# Reading a minibinder's interface with YhcF

Our starting design is an 89-residue minibinder modelled against YhcF, a GntR-family transcriptional regulator from Actinomycetes. Every structure and outcome here is a computational prediction, with no binding assay behind it.

Target sequence: MNEDAGPIFRQVAAEIENAIVDGSLAEESQAPSSNELAAFHRINPATAAKGLNQLVADGVLTKRRGVGMFVATGAREQLLKRRRGEFADQYVRPLMTEAQKLGISAGELAAMIDDWTNQR

Starting binder: EREILRLQFTTEDRRGDRGIVHVRVELDRDGRFRITDLLAMGRAAREARRLVEADIERIVRRVVREIFREVRRRSSGRRRRIFRHRIRR

Co-folded model of the target and the binder:
């Protein structure tokens, strides 16, 4: 874990989310425990638990008392929808700001995107 | 003193169920390494862990050798990587 990349508990949460999004951690399957995550990452168990509890609060995980935490049904689509909603602020807004400074029109941007898509 | 490497291995069984295994490795400046922990997840987590553990020493040694050679050409620096490897069976 790298503290420079933000709070450790958030990085734990992101790791679990990425596994859900890429399909490796299936919906309704059991997520790693806070103790397993803490041991693996060499972090305080409370910090790992904070990351998992954030995912419960977000509706991504559900807690089964005495058993552990499980990936909620629909969690992958929820995460994709959330990330799609954040996309504009995180990527499009800075893109449009810089394009405006450089005098690049929306039409020119569209052409650039088409060129990138076709050339890969 | 020691660098931390995180390797990621993914598996898929004949049913299409996936497993991920993260491997934590401590690496010194001489290329000596120690595998310190594995974290498996996914529907096929138990099988994925077993497959990775069966070859882990050989795979890690190969990866570490390549990383160590590349890093020695440059000054010591931050190496924060997840190395992905698909295991076939």
């Amino acid at each position: 874990m790298n503290e420079d990349a933000g709070p450790i508990f958030r990085q734990v949460a992101a790791e679990i989310e990425n596994a859900i999004v890429d399909g490796s951690l299936a919906e309704e399957s059991q997520a790693p425990s806070s103790n397993e995550l803490a041991a693996f990452h060499r972090i305080n168990p409370a910090t790992a638990a904070k990351g998992l509890n954030q995912l419960v609060a977000d509706g991504v995980l559900t807690k089964r008392r005495g058993v552990g935490m499980f990936v909620a049904t629909g969690a992958r689509e929820q995460l994709l929808k959330r990330r799609r909603g954040e996309f504009a602020d995180q990527y499009v807004r800075p893109l449009m700001t810089e394009a405006q400074k450089l005098g690049i029109s929306a039409g020119e941007l569209a052409a650039m995107i088409d060129d990138w898509t076709n050339q890969r | 003193e020691r660098e931390i490497l995180r390797l990621q291995f993914t598996t898929e069984d004949r049913r299409g169920d996936r497993g991920i295994v993260h491997v934590r490795v401590e690496l010194d400046r001489d290329g000596r390494f120690r595998i310190t922990d594995l974290l498996a997840m996914g529907r096929a987590a138990r099988e994925a862990r077993r497959l990775v553990e069966a070859d882990i020493e050989r795979i890690v040694r190969r990866v570490v050798r390549e990383i160590f050679r590349e890093v020695r050409r440059r000054s010591s620096g931050r190496r924060r990587r997840i190395f992905r490897h698909r295991i076939r069976r």

The binder meets the target mainly with its second and third strands. Binder His22, Arg24, Asp37 and Leu39 gather around target Phe40. His22 also hydrogen-bonds to target Glu15, while Asp37 forms a salt bridge with target Arg42. Further along, binder Leu39 and Met41 rest on target Pro32, Arg18 and Ile20 lie against target Ser24, and Arg43 hydrogen-bonds to the backbone of target Glu27.

All mutations are in the binder. Each mutant is made from, and compared with, the best design so far, which we call the reference.

## 1. Positions 41 and 44

We change Met41 to Phe and Ala44 to Arg, and the calculation has no real preference. On the third strand, Phe41 keeps methionine's contact with target Pro32 and adds target Leu25, which binder Ile20 now reaches too. Loop position 44 stays off the target. The ring seems to fit this nonpolar patch, but we keep the starting design.

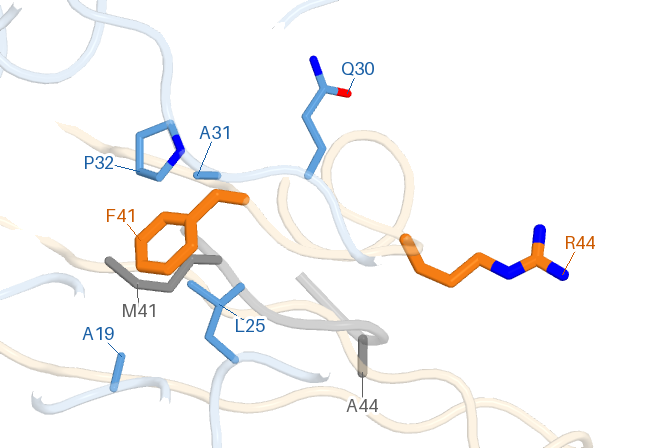
Met41 to Phe and Ala44 to Arg near target Leu25 and Pro32, with old side chains gray, new ones orange and target residues blue. In every panel, a dashed line is a polar contact in that particular model; the text goes by what most predictions agree on, which may be fewer bonds.

## 2. Positions 37, 42 and 43

Asp37 to Trp, Gly42 to Ser and Arg43 to Tyr are together disfavored by the calculation. The mutant cannot be placed reliably, so we can only consider what it gives up. Tryptophan cannot make Asp37's salt bridge to target Arg42, and tyrosine replaces the loop arginine that bonded to target Glu27. Binder Gly42 only grazed the target. Any of the three could be responsible.

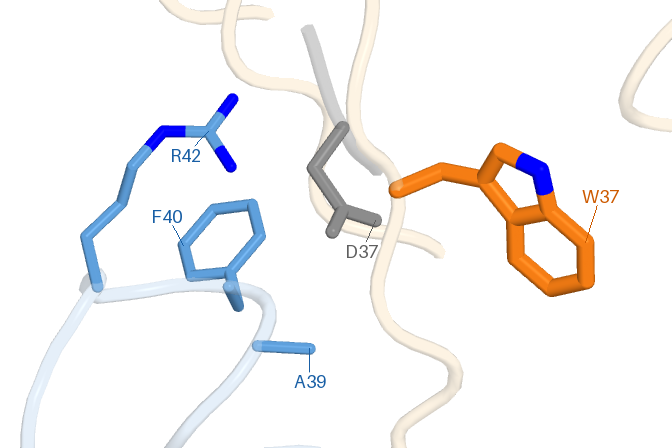
Asp37 to Trp beside target Ala39, Phe40 and Arg42.

## 3. Positions 6 and 20

With Arg6 to Ile and Ile20 to Val, we have a mutant the calculation favors. Arg6, on the first strand, hardly reached the target, whereas Ile6 packs against target Phe40, a natural partner for a hydrocarbon side chain. Val20 stays on target Ser24, although binder Arg18 leaves it, and binder Arg84 gains a salt bridge to target Asp22. The new packing is a plausible cause, though not isolated. Both mutations enter the reference.

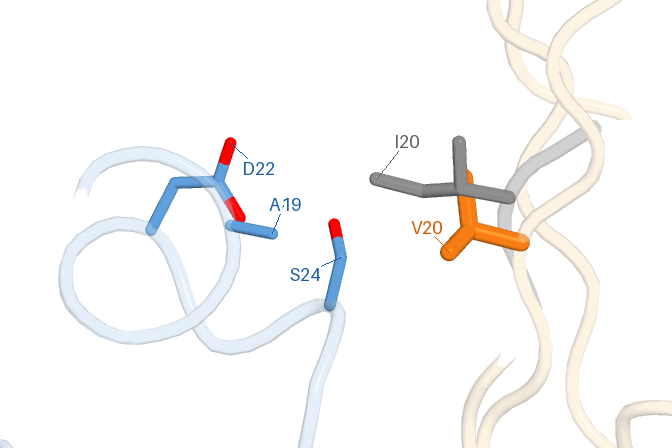
Ile20 to Val near target Ala19, Asp22 and Ser24.

## 4. Positions 38, 43 and 80

The calculation disfavors the combination of Leu38 to Met, Arg43 to Pro and Arg80 to Pro. Position 38 only skims target Phe40 either way. Pro43 rests on target Ala26 but has no donor to replace arginine's hydrogen bond to the Glu27 backbone, and Pro80 loses the contact with target Met1. Those losses, or the stiffening of two loops, may explain the result.

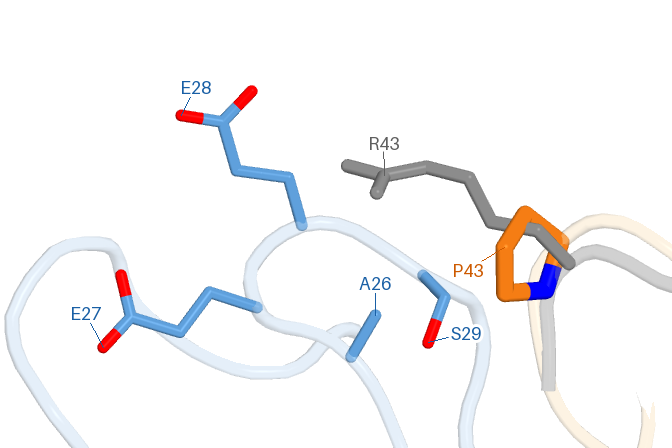
Arg43 to Pro beside the target loop from Ala26 to Ser29.

## 5. Positions 22, 68 and 79

Next come His22 to Ser, Phe68 to Trp and Arg79 to Trp, a set favored by the calculation. The smaller Ser22 still hydrogen-bonds to target Glu15 and touches Phe40. Trp68, in the second helix, makes no steady contact. Loop position 79, previously free, now lays a broad ring against target Ile8 and His41.

The pose also shifts. Binder Ile6 reaches target His41, Ile82 reaches target Glu15 and Arg18 returns to target Ser24, while Leu39 leaves target Glu36. The wider footprint may be what helps, and we carry all three mutations forward.

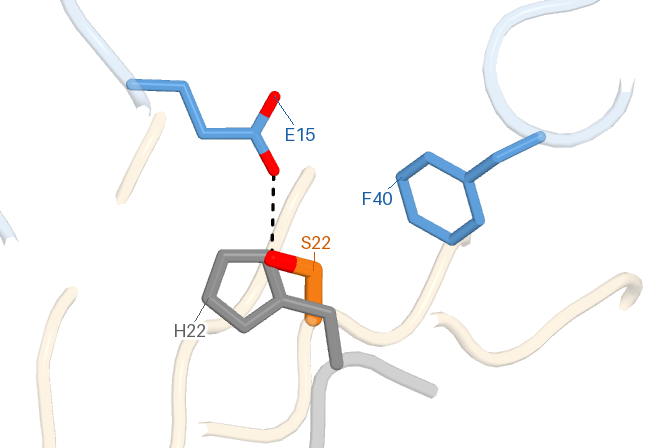
His22 to Ser with target Glu15 and Phe40.

## 6. Positions 6, 22 and 43

Ile6 to His, Ser22 to Tyr and Arg43 to Met are strongly disfavored. His6 keeps target Phe40 but loses His41. Tyr22 gives up the hydrogen bond to target Glu15, and Met43 touches target Ser29 without bonding to Glu27. The binder moves, and its Trp79 and Ile82 come off the target. Perhaps tyrosine is too large here, but several losses coincide.

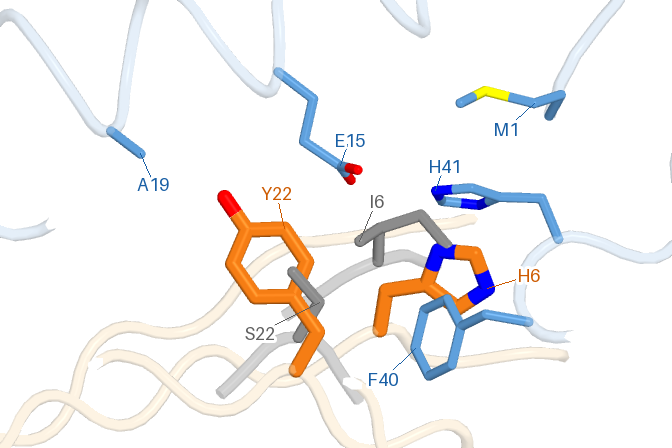
Ile6 to His and Ser22 to Tyr near target Glu15, Phe40 and His41.

## 7. Positions 39, 81 and 83

We try Leu39 to Asn, Arg81 to Leu and Phe83 to Tyr, which the calculation disfavors by a wide margin. No dependable pose emerges. Positions 81 and 83, on the fourth strand, had no lasting target contacts, but Leu39 sat against target Pro32, Leu37 and Phe40. A polar amide is a poor match for that oily surface, making Asn39 the leading suspect.

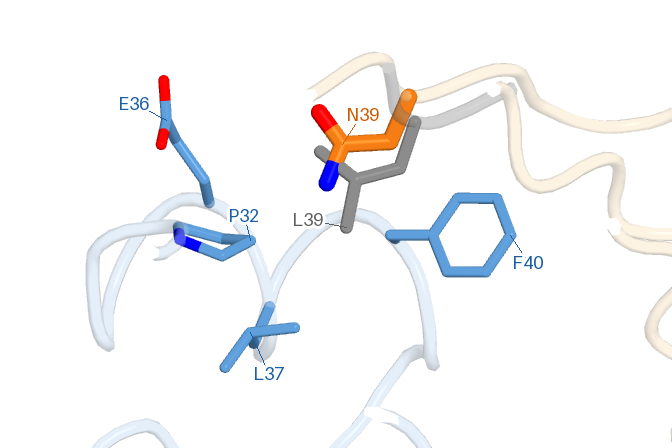
Leu39 to Asn among target Pro32, Glu36, Leu37 and Phe40.

## 8. Positions 22, 37 and 39

Ser22 to His, Asp37 to Val and Leu39 to Tyr make a heavily disfavored mutant. All three positions bordered target Phe40, and the binder's placement is now uncertain. Histidine was accommodated at 22 in the starting design, so suspicion falls more on the others. Valine removes the charge facing target Arg42, and tyrosine may overfill leucine's space.

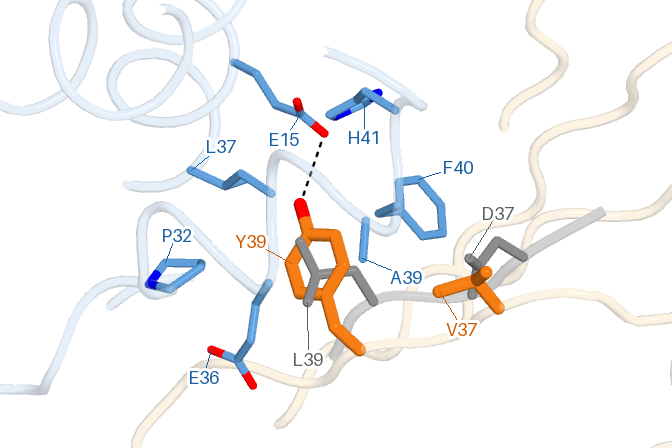
Leu39 to Tyr and Asp37 to Val near target Pro32, Leu37 and Phe40.

## 9. Positions 19, 20 and 82

The calculation comes down firmly against Gly19 to Lys, Val20 to Glu and Ile82 to Ser. Lys19, like glycine, only brushes target Ser24. Glu20 loses valine's packing there, and Ser82 no longer reaches target Glu15. In the shifted pose, binder Met41 gains contacts, but the hydrogen bonds to target Glu15 and Glu27 disappear. Trading nonpolar side chains for polar ones probably unsettles the fit.

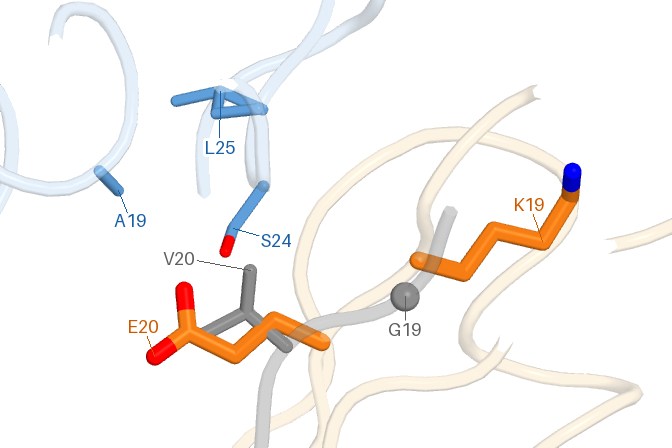
Val20 to Glu and Gly19 to Lys by target Ala19, Ser24 and Leu25.

## 10. Positions 22, 37 and 78

Ser22 to Met, Asp37 to Tyr and Arg78 to Phe are sharply disfavored as a group. There is no trustworthy complex to inspect. Methionine lacks the hydroxyl that bonded to target Glu15, tyrosine lacks the charge that paired with target Arg42, and loop residue Arg78 had rested on target Ala5. Crowding around target Phe40 is one possible explanation.

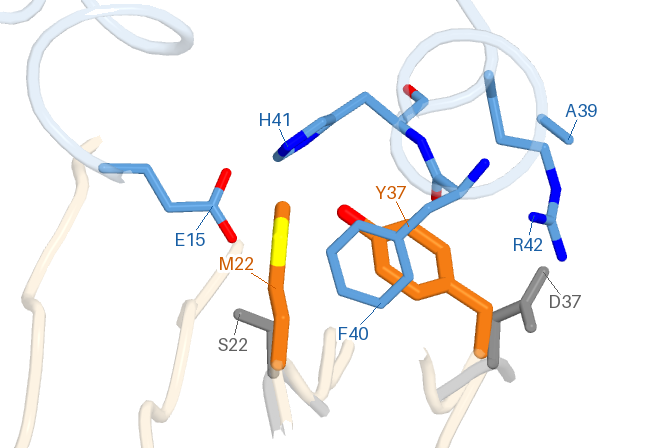
Asp37 to Tyr and Ser22 to Met near target Glu15, Phe40 and Arg42, with the mutant laid onto the reference pose.

## 11. Positions 78 and 84

When we change Arg78 to Asn and Arg84 to Ile, the mutant is disfavored. The shorter Asn78 leaves target Ala5 and just grazes Glu3. Ile84, on the fourth strand, loses both the packing on target Asn18 and the salt bridge to Asp22. Binder Trp79 and Ile82 also disengage, suggesting that one or both arginines help hold this segment down.

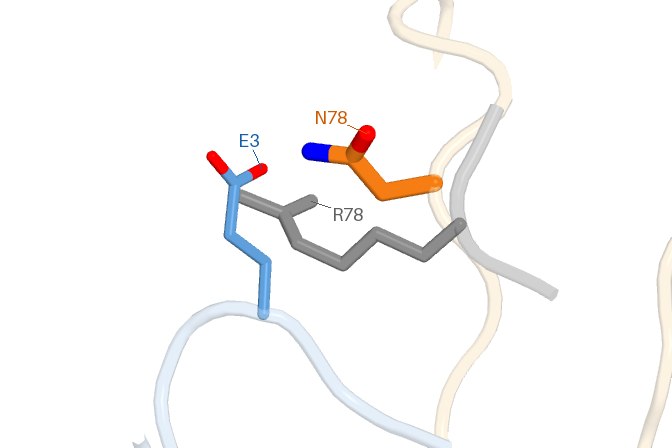
Arg78 to Asn near target Glu3, with the old binder laid onto the new pose.

## 12. Positions 24, 80 and 84

Arg24 to Met, Arg80 to Met and Arg84 to Leu leave the mutant strongly disfavored. It has no convincing pose. Binder Arg24 sat close to target Arg42, so removing its charge might seem helpful, but it also packed against that residue and Phe40. Arg80 had no steady contact, while Leu84 cannot pair with target Asp22. We cannot separate these effects.

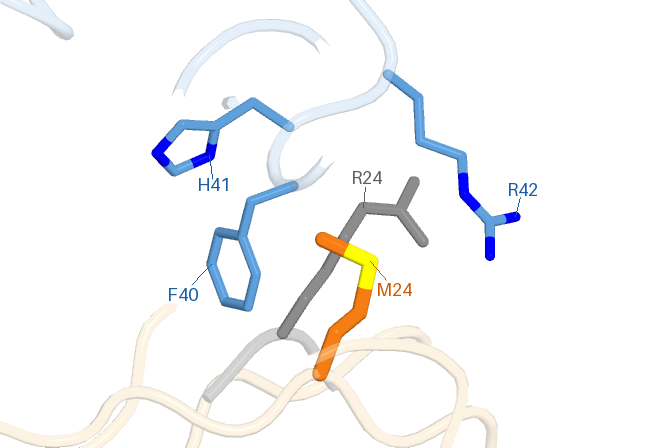
Arg24 to Met beside target Phe40, His41 and Arg42.

## 13. Positions 37 and 46

For Asp37 to Gly with Arg46 to Asp, the calculation is essentially indifferent. Glycine gives up the salt bridge to target Arg42 and most of the contact with Phe40, while position 46, in the first helix, stays clear of the target. The bridge therefore looks dispensable. If position 37 contributed to the earlier setbacks, bulk or branching is a likelier cause than lost charge. The reference stays.

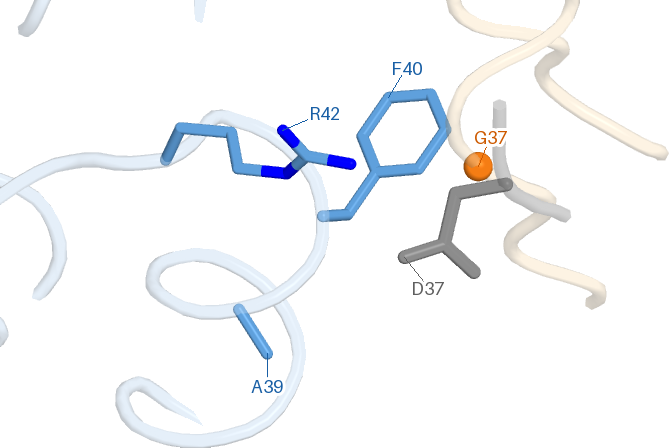
Asp37 to Gly next to target Ala39, Phe40 and Arg42.

## 14. Positions 20, 37 and 56

Val20 to Leu, Asp37 to Gly and Ile56 to Pro are jointly favored by the calculation. Leu20 keeps the packing on target Ser24, and binder Arg18 adds target Gly23. Gly37 again forgoes the salt bridge, and binder Ser22 loses its hydrogen bond to target Glu15. Pro56 lies off the interface in the second helix, where proline would usually be disruptive. The contacts do not clearly explain the gain. This mutant becomes the reference.

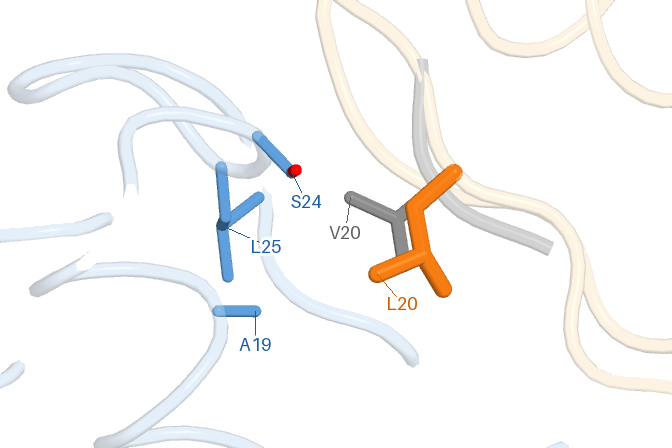
Val20 to Leu near target Ala19, Ser24 and Leu25.

## 15. Positions 20 and 80

Pairing Leu20 to Phe with Arg80 to Asp is heavily disfavored. Phe20 keeps target Ser24 and adds Ala19, but binder Leu39 slips off target Leu37. In the current reference, Arg80 packs against and hydrogen-bonds to target His41, and the short, acidic Asp80 does neither. That loss may be the cost, though the larger ring at 20 could also disturb the fit.

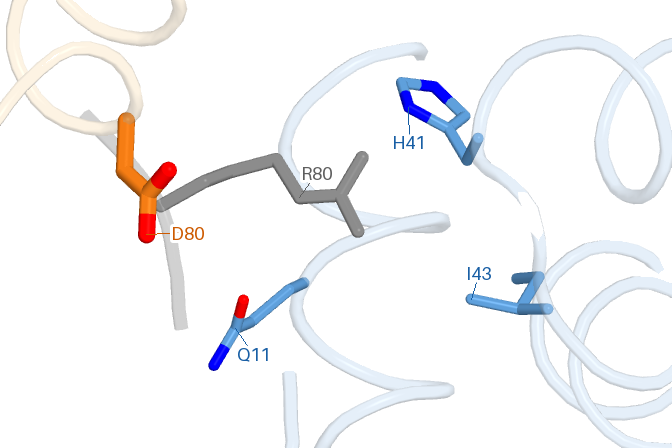
Arg80 to Asp near target Gln11, His41 and Ile43.

## 16. Positions 38, 62 and 64

Leu38 to Ile, Arg62 to Glu and Val64 to Ile come out about level with the reference. Position 38 still only skirts target Phe40, and the two helix positions remain off the target. Binder Leu39 again loses target Leu37, so that loss alone probably does not explain the previous result. We adopt none of these mutations.

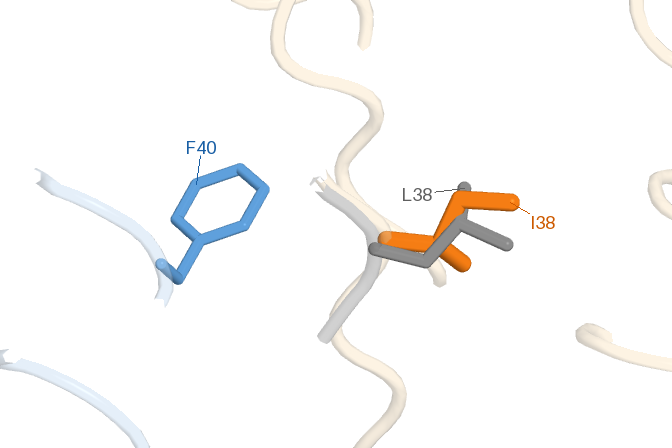
Leu38 to Ile beside target Phe40.

## 17. Positions 1 and 75

Glu1 to Met and Ser75 to Pro are neither favored nor disfavored. These loop positions have no steady target contact before or after, which fits the lack of effect. The reference is unchanged.

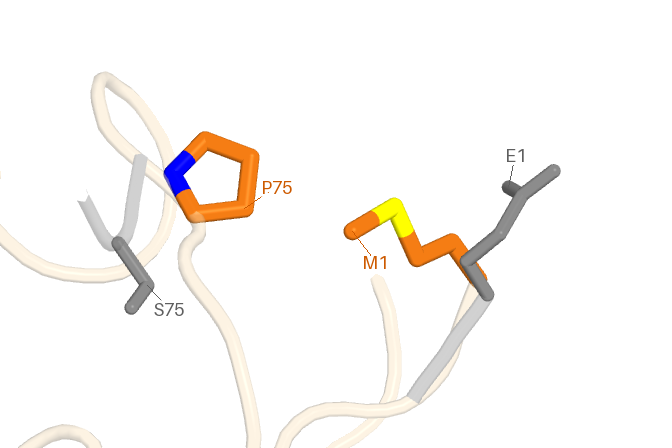
Ser75 to Pro and Glu1 to Met, with the old binder laid onto the new pose and no target residue close enough to draw.

## 18. Positions 37 and 79

We reverse two earlier mutations, with Gly37 to Asp and Trp79 to Arg, and the calculation sees little difference. Asp37 recovers its packing on target Phe40 and its salt bridge to Arg42. Arg79 abandons tryptophan's contacts with target Ile8, Gln11 and His41, merely brushing Asn2. The effects may cancel, or both may be small. We keep the reference.

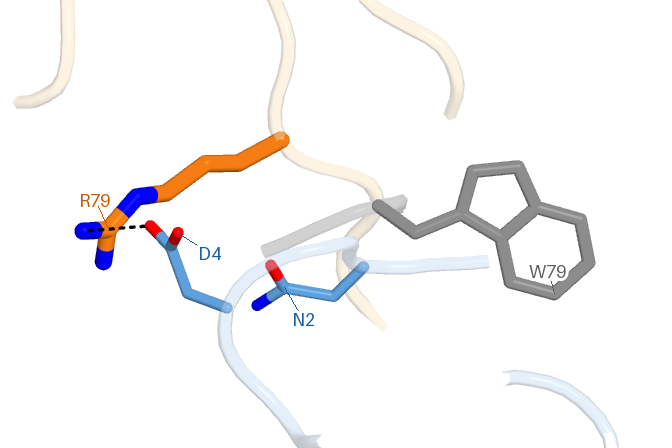
Trp79 to Arg near target Asn2 and Asp4, with the old binder laid onto the new pose.

## What this target asks of a binder

The best design overall is mutant 14, strongly favored over the start and with a confidently predicted interface. It carries Ile6, Leu20, Ser22, Gly37, Pro56, Trp68 and Trp79.

Final binder: EREILILQFTTEDRRGDRGLVSVRVELDRDGRFRITGLLAMGRAAREARRLVEADPERIVRRVVREIWREVRRRSSGRWRRIFRHRIRR

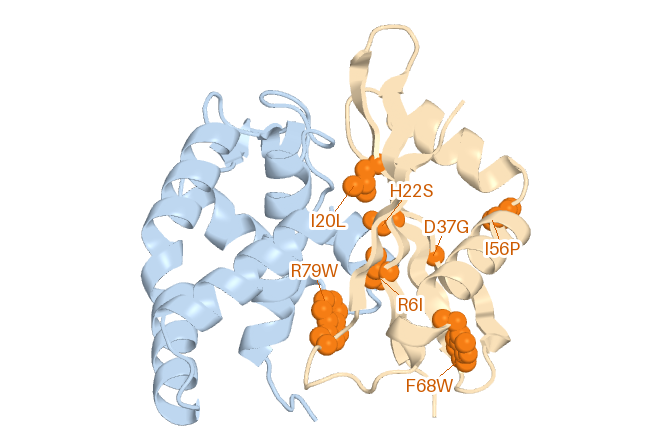
The final complex, with the target pale blue, the binder pale orange and side chains that differ from the start as orange spheres.

Because the mutations came in groups, the preferences at single positions are inferences. The predictions favor a nonpolar center, with binder Ile6 on target Phe40, Leu39 across target Pro32, Leu37 and Phe40, and Met41 against target Ile16, Leu25 and Pro32. Phenylalanine is also tolerated at 41. Around target Phe40, they favor a small residue at binder position 22 and glycine or aspartate at 37. Position 20 suits an aliphatic side chain resting on target Ser24.

At the rim, the favored design uses long polar side chains. Binder Gln8 hydrogen-bonds to target Glu15, Arg18 and Arg84 engage target Asp22, Arg43 bonds to the backbone of target Glu27, and Arg80 to target His41. Binder Arg24 stays on target Phe40 and Arg42 despite the like charge. Trp79 covers target Ile8, Gln11 and His41, although it does not appear essential.

The predictions argue against tyrosine or methionine at binder position 22, bulky or branched residues at 37, asparagine or tyrosine at 39, and glutamate or phenylalanine at 20. They also discourage removing the arginines at 24, 43, 80 and 84, since every mutant that replaces one of them is disfavored.